# A nanobody against a Photobacterium orphan protein

The nanobody covered a mostly helical surface on an orphan protein from Photobacterium, where exposed aromatic and methionine side chains lay among asparagines and acidic residues. All structures and binding outcomes here were computed, with no affinity measurements behind them.

Target sequence: MDKQQAIYQIMSFGPERDSAFSIYLNAEPSADNAPFIVTKPLLIKVLNKYLTHEIDDDDLEQWANLINFRDDIDGDAIEDWLYALGNQEMMGNNGNKKANIERMLALLNHQ

Starting nanobody: DVQLVESGGGLVQPGGSLRLSCAASESTYLRKIMAWYRQGPGEQRELVAVISGSGLTNYADSVKGRFTISRDNAKNMVYLLMSNLRPEDTAVYYCNRKGGGPWGQGTQVTVSS

In silico complex, binder last:
Amino acid sequence: MDKQQAIYQIMSFGPERDSAFSIYLNAEPSADNAPFIVTKPLLIKVLNKYLTHEIDDDDLEQWANLINFRDDIDGDAIEDWLYALGNQEMMGNNGNKKANIERMLALLNHQ
Amino acid sequence: DVQLVESGGGLVQPGGSLRLSCAASESTYLRKIMAWYRQGPGEQRELVAVISGSGLTNYADSVKGRFTISRDNAKNMVYLLMSNLRPEDTAVYYCNRKGGGPWGQGTQVTVSS
């Protein structure tokens, strides 16, 4: 799998995620250096994985923060969601994180 | 390599004010979700304040109402205005992208009578 496919496995919490990290860390720079774009459909997939317990609160926070700090991953289309997901403790999410994620999905699916 | 430079720290009395500044060697590095962290002696680095690209802000409970994070995109700067400082605010203060990246040397804030 190439670098872009590896980033997709990482960002989607795909079945090849563990091997994808090894490939991503060892990948040569892309010839065009185009960033991986995180889309609203991909965000929806990740939030549904949270609600089905495939990933936990720490996975979501780390996911949001990784997108924010990496230059080769572009999160501009979902920046407000990254802010909310990466800072749940500071946003007054007093252990009712499931309800907040359900609200996010309702807003995203309105589009 | 990106270098972060924090400045504006110093020695102040309890109740005093300081404004910290954050600059990066690359002008676009600060155009992300940015945060201020602090680390007291023998402590882990803790999140203090966060600002989104659109200007939304949140704060740790220990500093709410006393600290203000801001950004100036024209100057490529992020700031932390600290008011009503207390001895427990004594720490090295760092800025960075939320989630990590290279760390600067920080700027020391010491609140002592």
């Amino acid at each position: 799998m190439d670098k872009q496919q590896a980033i997709y496995q990482i960002m989607s919490f795909g079945p090849e995620r563990d091997s994808a990290f090894s490939i991503y860390l060892n990948a040569e720079p892309s010839a065009d250096n185009a960033p991986f774009i995180v889309t609203k459909p991909l965000l929806i997939k990740v939030l549904n994985k949270y609600l089905t317990h495939e990933i936990d609160d720490d996975d979501l926070e780390q996911w949001a923060n990784l997108i924010n700090f990496r230059d080769d991953i572009d999160g501009d289309a979902i920046e407000d969601w990254l802010y909310a997901l990466g800072n749940q403790e500071m946003m007054g999410n007093n252990g009712n994180k499931k309800a907040n994620i359900e609200r996010m999905l309702a807003l995203l699916n309105h589009q | 390599d990106v270098q972060l430079v924090e400045s504006g720290g110093g020695l102040v009395q309890p109740g005093g004010s300081l404004r910290l500044s954050c600059a990066a060697s690359e002008s676009t590095y600060l155009r992300k979700i940015m945060a201020w962290y602090r680390q007291g002696p023998g402590e882990q680095r803790e999140l203090v304040a966060v600002i989104s690209g659109s200007g939304l802000t949140n704060y740790a409970d220990s500093v709410k109402g006393r600290f203000t994070i801001s950004r100036d995109n024209a100057k490529n700067m992020v700031y932390l205005l600290m008011s009503n400082l207390r001895p427990e605010d004594t720490a090295v203060y760092y800025c960075n992208r939320k989630g990590g990246g290279p760390w600067g040397q920080g700027t020391q804030v010491t609140v002592s009578s």

Numbering runs sequentially along each chain, without an antibody scheme. Every residue mentioned between 61 and 91 is the target's, and all others are the binder's.

At the start, CDR2 gathered around target Y83, while I33 of CDR1 rested against N68, E79, L82 and Y83. In CDR3, R97 paired with D71 and K98 hydrogen-bonded to N65, N68 and G86. Each candidate was built on the incumbent, the best design up to that point, and compared with it.

## I51T and Y59F

On this prediction, I51T with Y59F made binding much stronger. Both CDR2 positions only grazed the target before and after, at Y83 and M90 respectively. The gains lay nearby: V50 packed against M90 and made a backbone hydrogen bond to Y83, and S54 made one to E79. The mutations may have settled the loop indirectly, though neither could be credited alone. This became the incumbent.

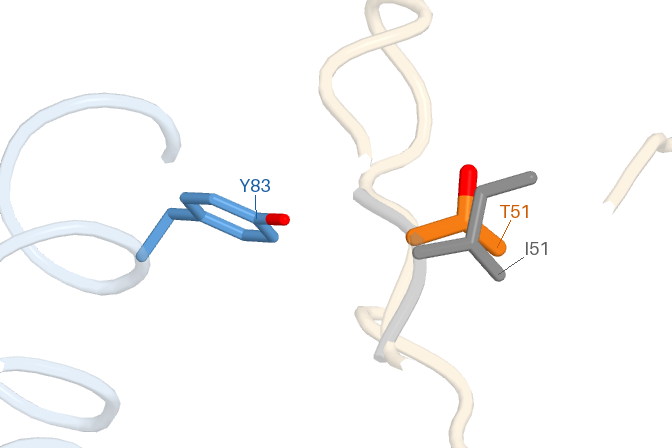
I51T beside target Y83, with the old side chain gray, the new one orange and target residues blue. Each close-up shows one of several predicted models, with close polar atoms joined by dashes; only those that persist from model to model count as bonds in the text.

## I33Y, S52G, L56Y and T57H

The I33Y, S52G, L56Y, T57H variant showed far poorer predicted binding. No reliable pose emerged. All four original residues had touched target Y83, so adding bulky rings while removing the serine side chain plausibly spoiled the fit around it.

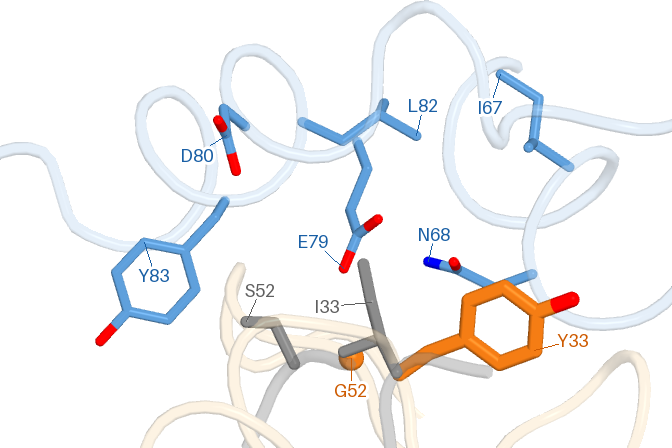
I33Y and S52G near target N68, E79, L82 and Y83.

## S52I, T57A, N58D and R97G

The bottom line on S52I, T57A, N58D and R97G was much poorer predicted binding. The complex could not be modelled with confidence. Glycine could not replace R97's salt bridge to target D71 or its packing on F69, and the other mutations all altered neighbors of Y83.

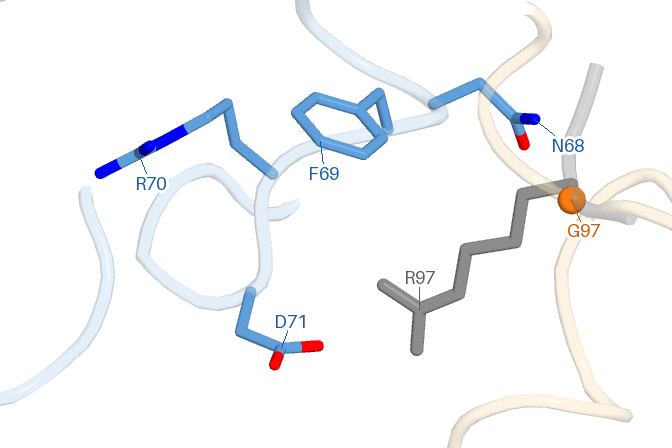
R97G near target F69 and D71, overlaid on the earlier pose.

## K32V, T51K, L56F and F59V

With K32V, T51K, L56F and F59V, the modelled complex was likely far looser than the incumbent's. Its geometry remained uncertain. K32 had packed on target N68 and bonded to the R70 backbone, a bond valine's side chain cannot make, while L56 had lain against D80 and Y83.

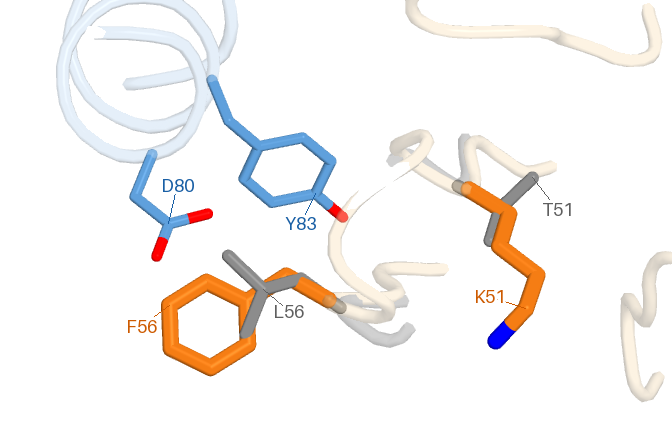
L56F and T51K near target D80 and Y83, overlaid on the earlier pose.

## L30S, T51I, F59Y and K98F

The predicted outlook for L30S, T51I, F59Y and K98F was strongly negative. Two mutations merely restored starting residues, so the lack of a credible pose pointed to L30S or K98F. L30 had no consistent target contact, whereas K98 had bonded to N68, G86 and N87, a polar setting ill suited to phenylalanine.

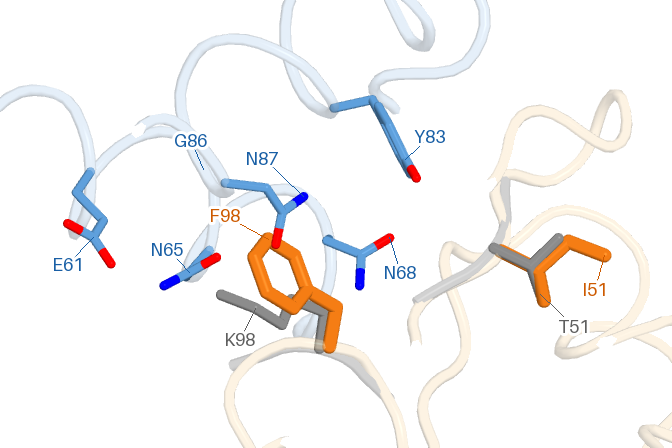
K98F and T51I with target N68, Y83, G86 and N87, overlaid on the earlier pose.

## G53R and L56S

When G53R and L56S were applied, predicted binding fell sharply. In CDR2, R53 kept the backbone bond to target E79 but formed no salt bridge, and the smaller S56 kept Y83 but lost D80. N58 gained M91, yet I33 lost its E79 packing, and the backbone bonds from V50 to Y83 and S54 to E79 disappeared.

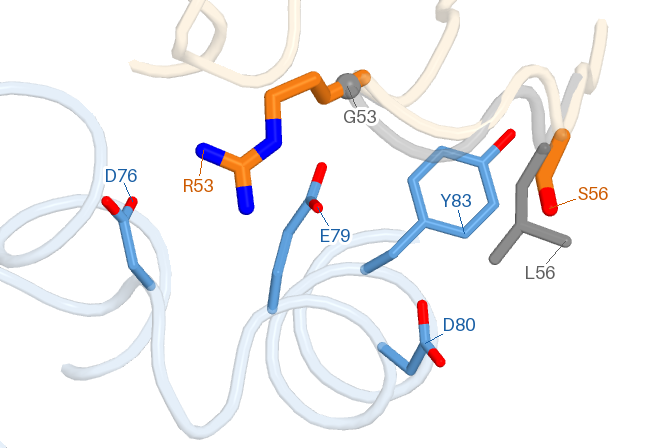
L56S and G53R near target D76, E79, D80 and Y83.

## G53R and S54T

On this prediction, G53R with S54T made binding weaker. Here R53 did form salt bridges with target D76 and E79. However, T54 only brushed E79 and D80, where serine had hydrogen-bonded to both, which may have offset the charge pairing.

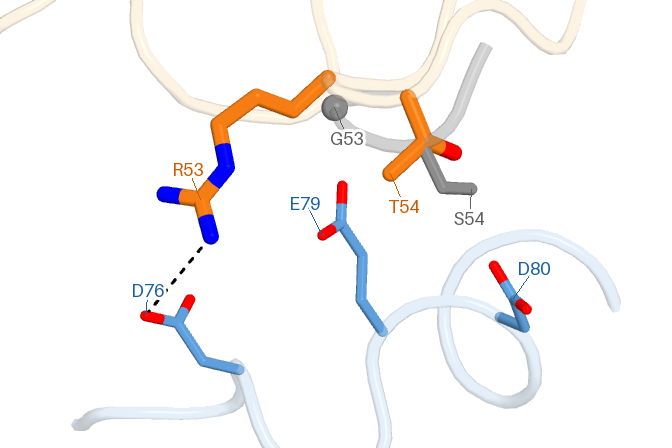
G53R and S54T beside target D76, E79 and D80.

## K32R, S52E, N58D and G99S

The K32R, S52E, N58D, G99S variant showed much poorer predicted binding. It had no dependable pose. S52 and N58 had both packed on target Y83, and placing two carboxylates there, near an already acidic surface, was plausibly unfavorable.

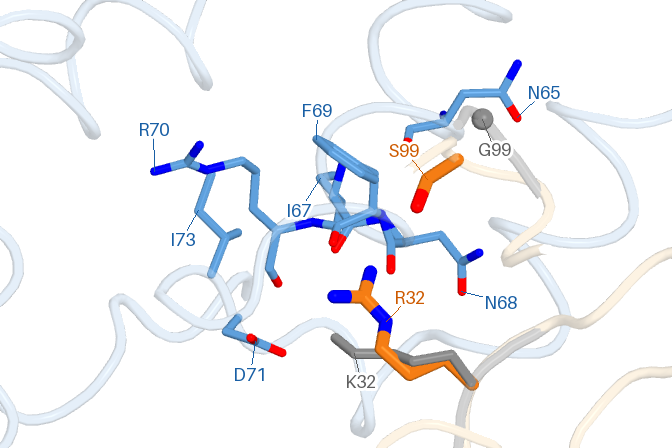
K32R and G99S near target N65, N68, F69 and R70, overlaid on the earlier pose.

## I33T, L56F, K98N and G100V

For I33T, L56F, K98N and G100V, the upshot was far poorer predicted binding. The binder could not be placed reliably. Threonine offered less nonpolar surface to target L82 and Y83, and asparagine lacked lysine's reach and charge, but neither effect was isolated.

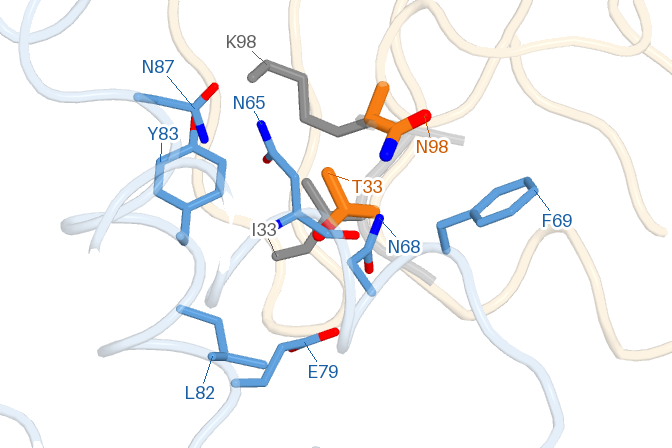
I33T and K98N near target N68, L82, Y83 and N87, overlaid on the earlier pose.

## G53T, L56H, N58R and K98H

The complex bearing G53T, L56H, N58R and K98H was predicted to be much looser. No clear arrangement emerged. Arginine may have been too long for N58's place between target Y83 and M90, and histidine too short to reproduce K98's bonds.

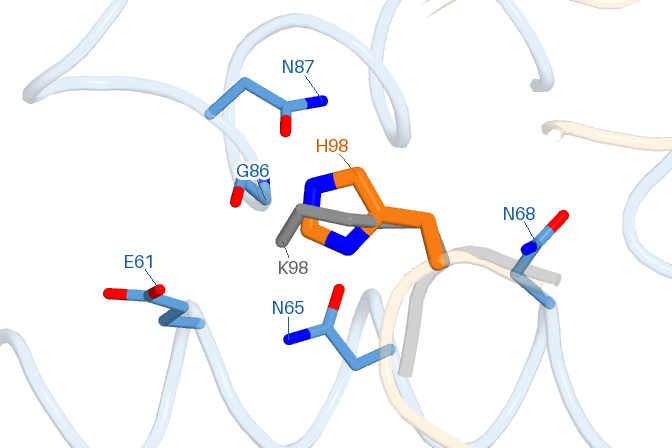
K98H near target N68, G86 and N87, overlaid on the earlier pose.

## V50A, L56F, F59Y and G99R

For V50A, L56F, F59Y and G99R, the computed outlook was decidedly negative. The pose was unresolved. Alanine trimmed a side chain that had packed on target Y83, N87 and M90, while arginine added bulk where G99 had skimmed N65 and F69.

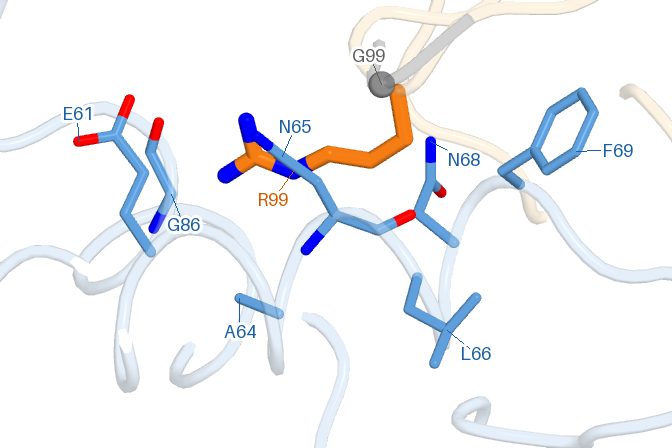
G99R near target N65, N68 and F69, overlaid on the earlier pose.

## G53A and L56Y

Applying G53A and L56Y sent predicted binding steeply down. There was no trustworthy pose. Other candidates retained a pose with larger residues at 53, so I suspected the tyrosine, which replaced leucine against target D80 and Y83.

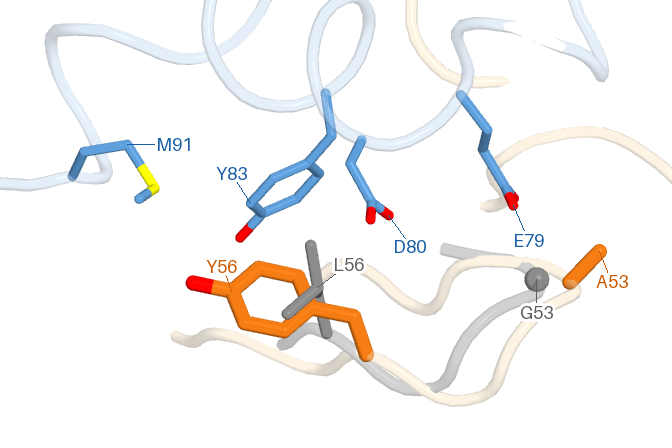
L56Y and G53A near target E79, D80 and Y83.

## I33S, G53R, S54L and G100N

By this prediction, I33S, G53R, S54L and G100N weakened binding greatly. The model settled on no convincing complex. Serine stripped away I33's hydrophobic bulk, and leucine put a nonpolar group where S54 had bonded to acidic target E79 and D80.

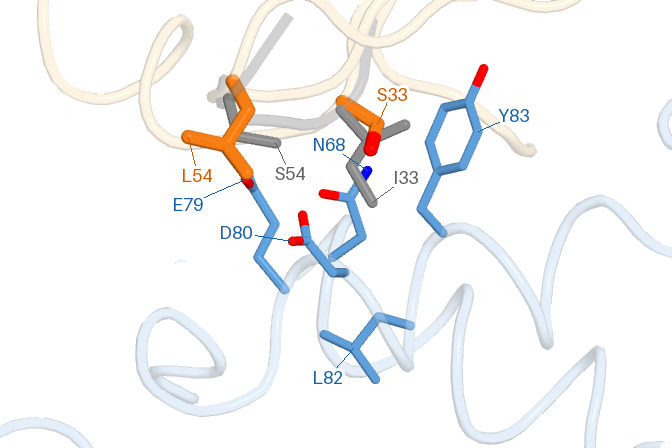
I33S and S54L near target E79, D80, L82 and Y83, overlaid on the earlier pose.

## S52G and F59D

The S52G, F59D variant showed poorer predicted binding. G52 only grazed target Y83, against which serine had packed, and S54 lost its backbone bond to E79. D59 remained marginal to M90, so the contacts hinted at position 52 without excluding an effect of the new charge.

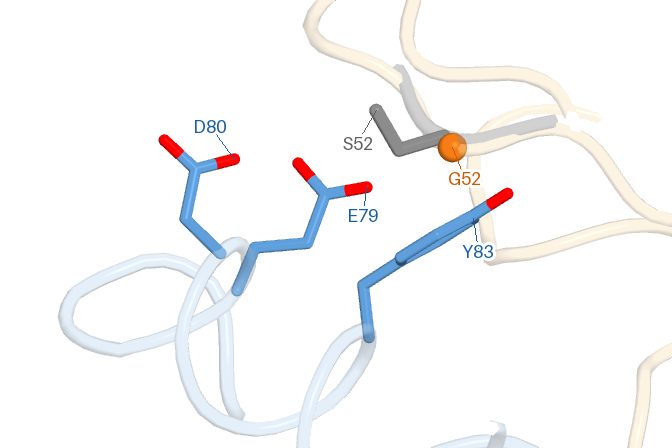
S52G beside target E79, D80 and Y83.

## G53H and S54R

G53H with S54R came down to much poorer predicted binding. H53 retained the backbone bond to target E79. R54 exchanged serine's bonds for an E79 salt bridge and a bond to the D76 backbone, and K32 gained backbone partners. But V50 lost its bond to Y83, and N58 lost both packing and a hydrogen bond there. The grip on Y83 apparently mattered more.

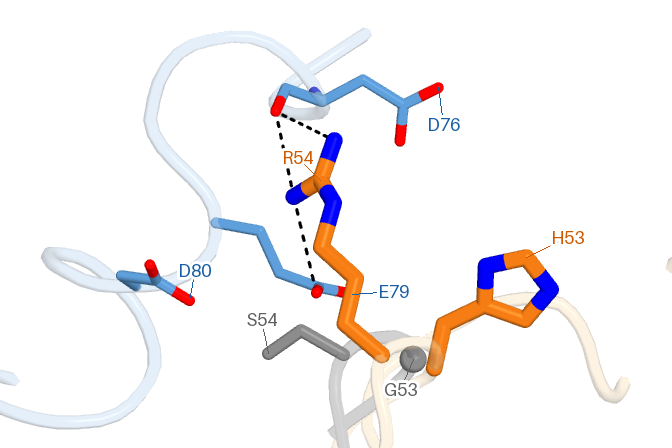
S54R and G53H beside target D76, E79 and D80.

## T51I, G53R, L56S and K98R

With T51I, G53R, L56S and K98R, the modelled complex was likely tighter than the incumbent's. R98 kept lysine's bonds to target N68, G86 and N87, packed on N65, and reached E61 for a salt bridge. R53 paired with D76 and E79, and N58 gained M91. I51 and S56 only brushed Y83, S54 lost its bonds to E79 and D80, and I33 lost its E79 packing.

G53R and L56S alone had fared poorly, so T51I, K98R or both changed the result. The longer reach of R98 was a plausible explanation. This became the incumbent.

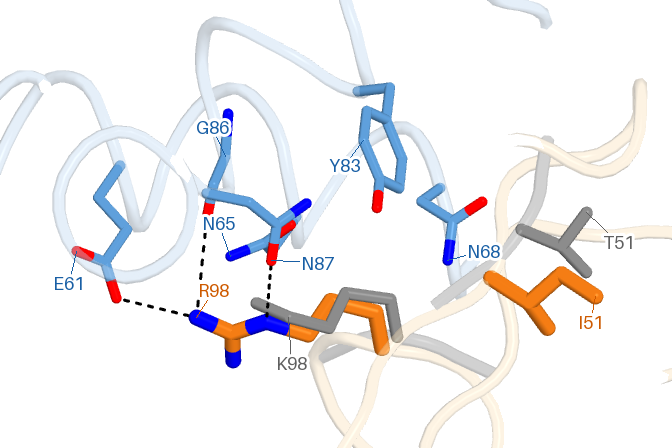
K98R and T51I with target E61, N65, N68, Y83 and N87.

## I33T and R97Q

The modelled outlook for I33T with R97Q was sharply negative. No stable placement was found. Neutral glutamine could not keep the salt bridge to target D71, and threonine probably packed less well against L82 and Y83.

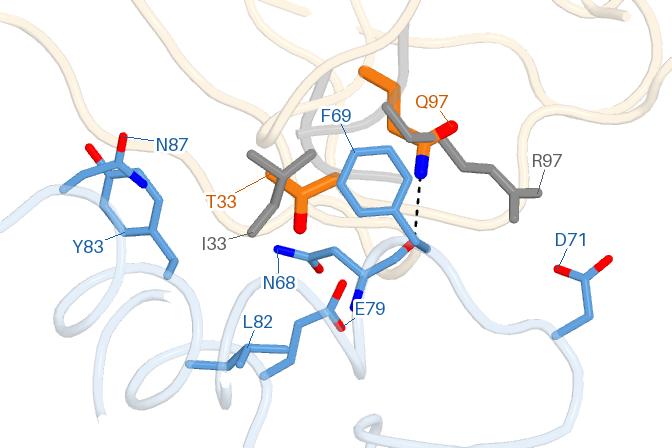
I33T and R97Q near target F69, D71, L82 and Y83.

## N58F and G99Y

Once N58F and G99Y were applied, predicted binding dropped heavily. The pose was again uncertain. Phenylalanine removed the amide that had bonded to target Y83, and tyrosine may have crowded N65 and F69.

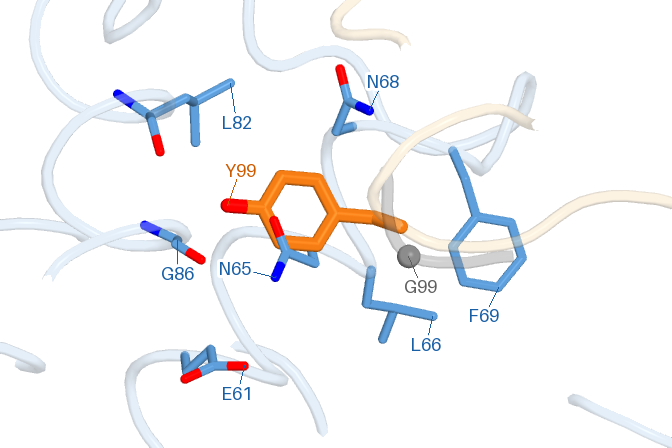
G99Y near target N65, N68 and F69, overlaid on the earlier pose.

## The design and its target

The best design came from the T51I, G53R, L56S, K98R candidate. With I51 restored, it differed from the start by G53R, L56S, Y59F and K98R. Its interface was modelled confidently, and its predicted binding was far better than the start's.

Final nanobody: DVQLVESGGGLVQPGGSLRLSCAASESTYLRKIMAWYRQGPGEQRELVAVISRSGSTNFADSVKGRFTISRDNAKNMVYLLMSNLRPEDTAVYYCNRRGGGPWGQGTQVTVSS

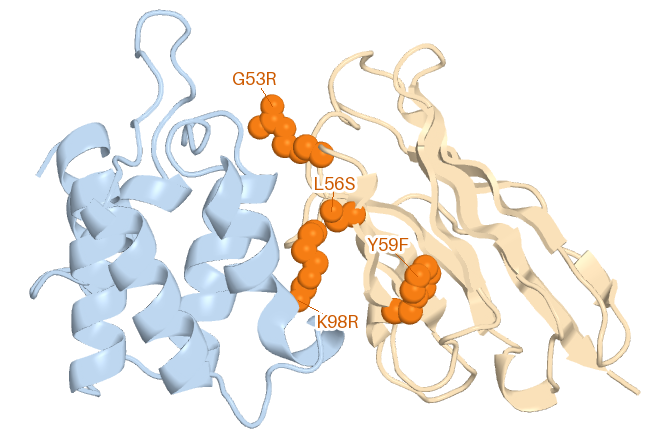
The whole final complex, with the target pale blue, the binder pale orange and side chains differing from the start as orange spheres.

The predictions favored a close fit around target Y83: hydrophobic I33 and V50, small S52, and the amide of N58. L47, V50 and N58 also covered M90, while K32 and I33 held N68. Around this core, they favored long, positive side chains, with R53 facing D76 and E79, R97 facing D71 and F69, and R98 reaching E61. Salt bridges alone were not enough, since arginine at 53 or 54 also appeared in weaker candidates.

The predictions argued against aromatic residues at 56, acids in CDR2, anything larger than glycine at 99 or 100, replacing I33 or N58, and removing the charge at 97 or 98. All of those mutations came in combinations, so each caution remains an inference.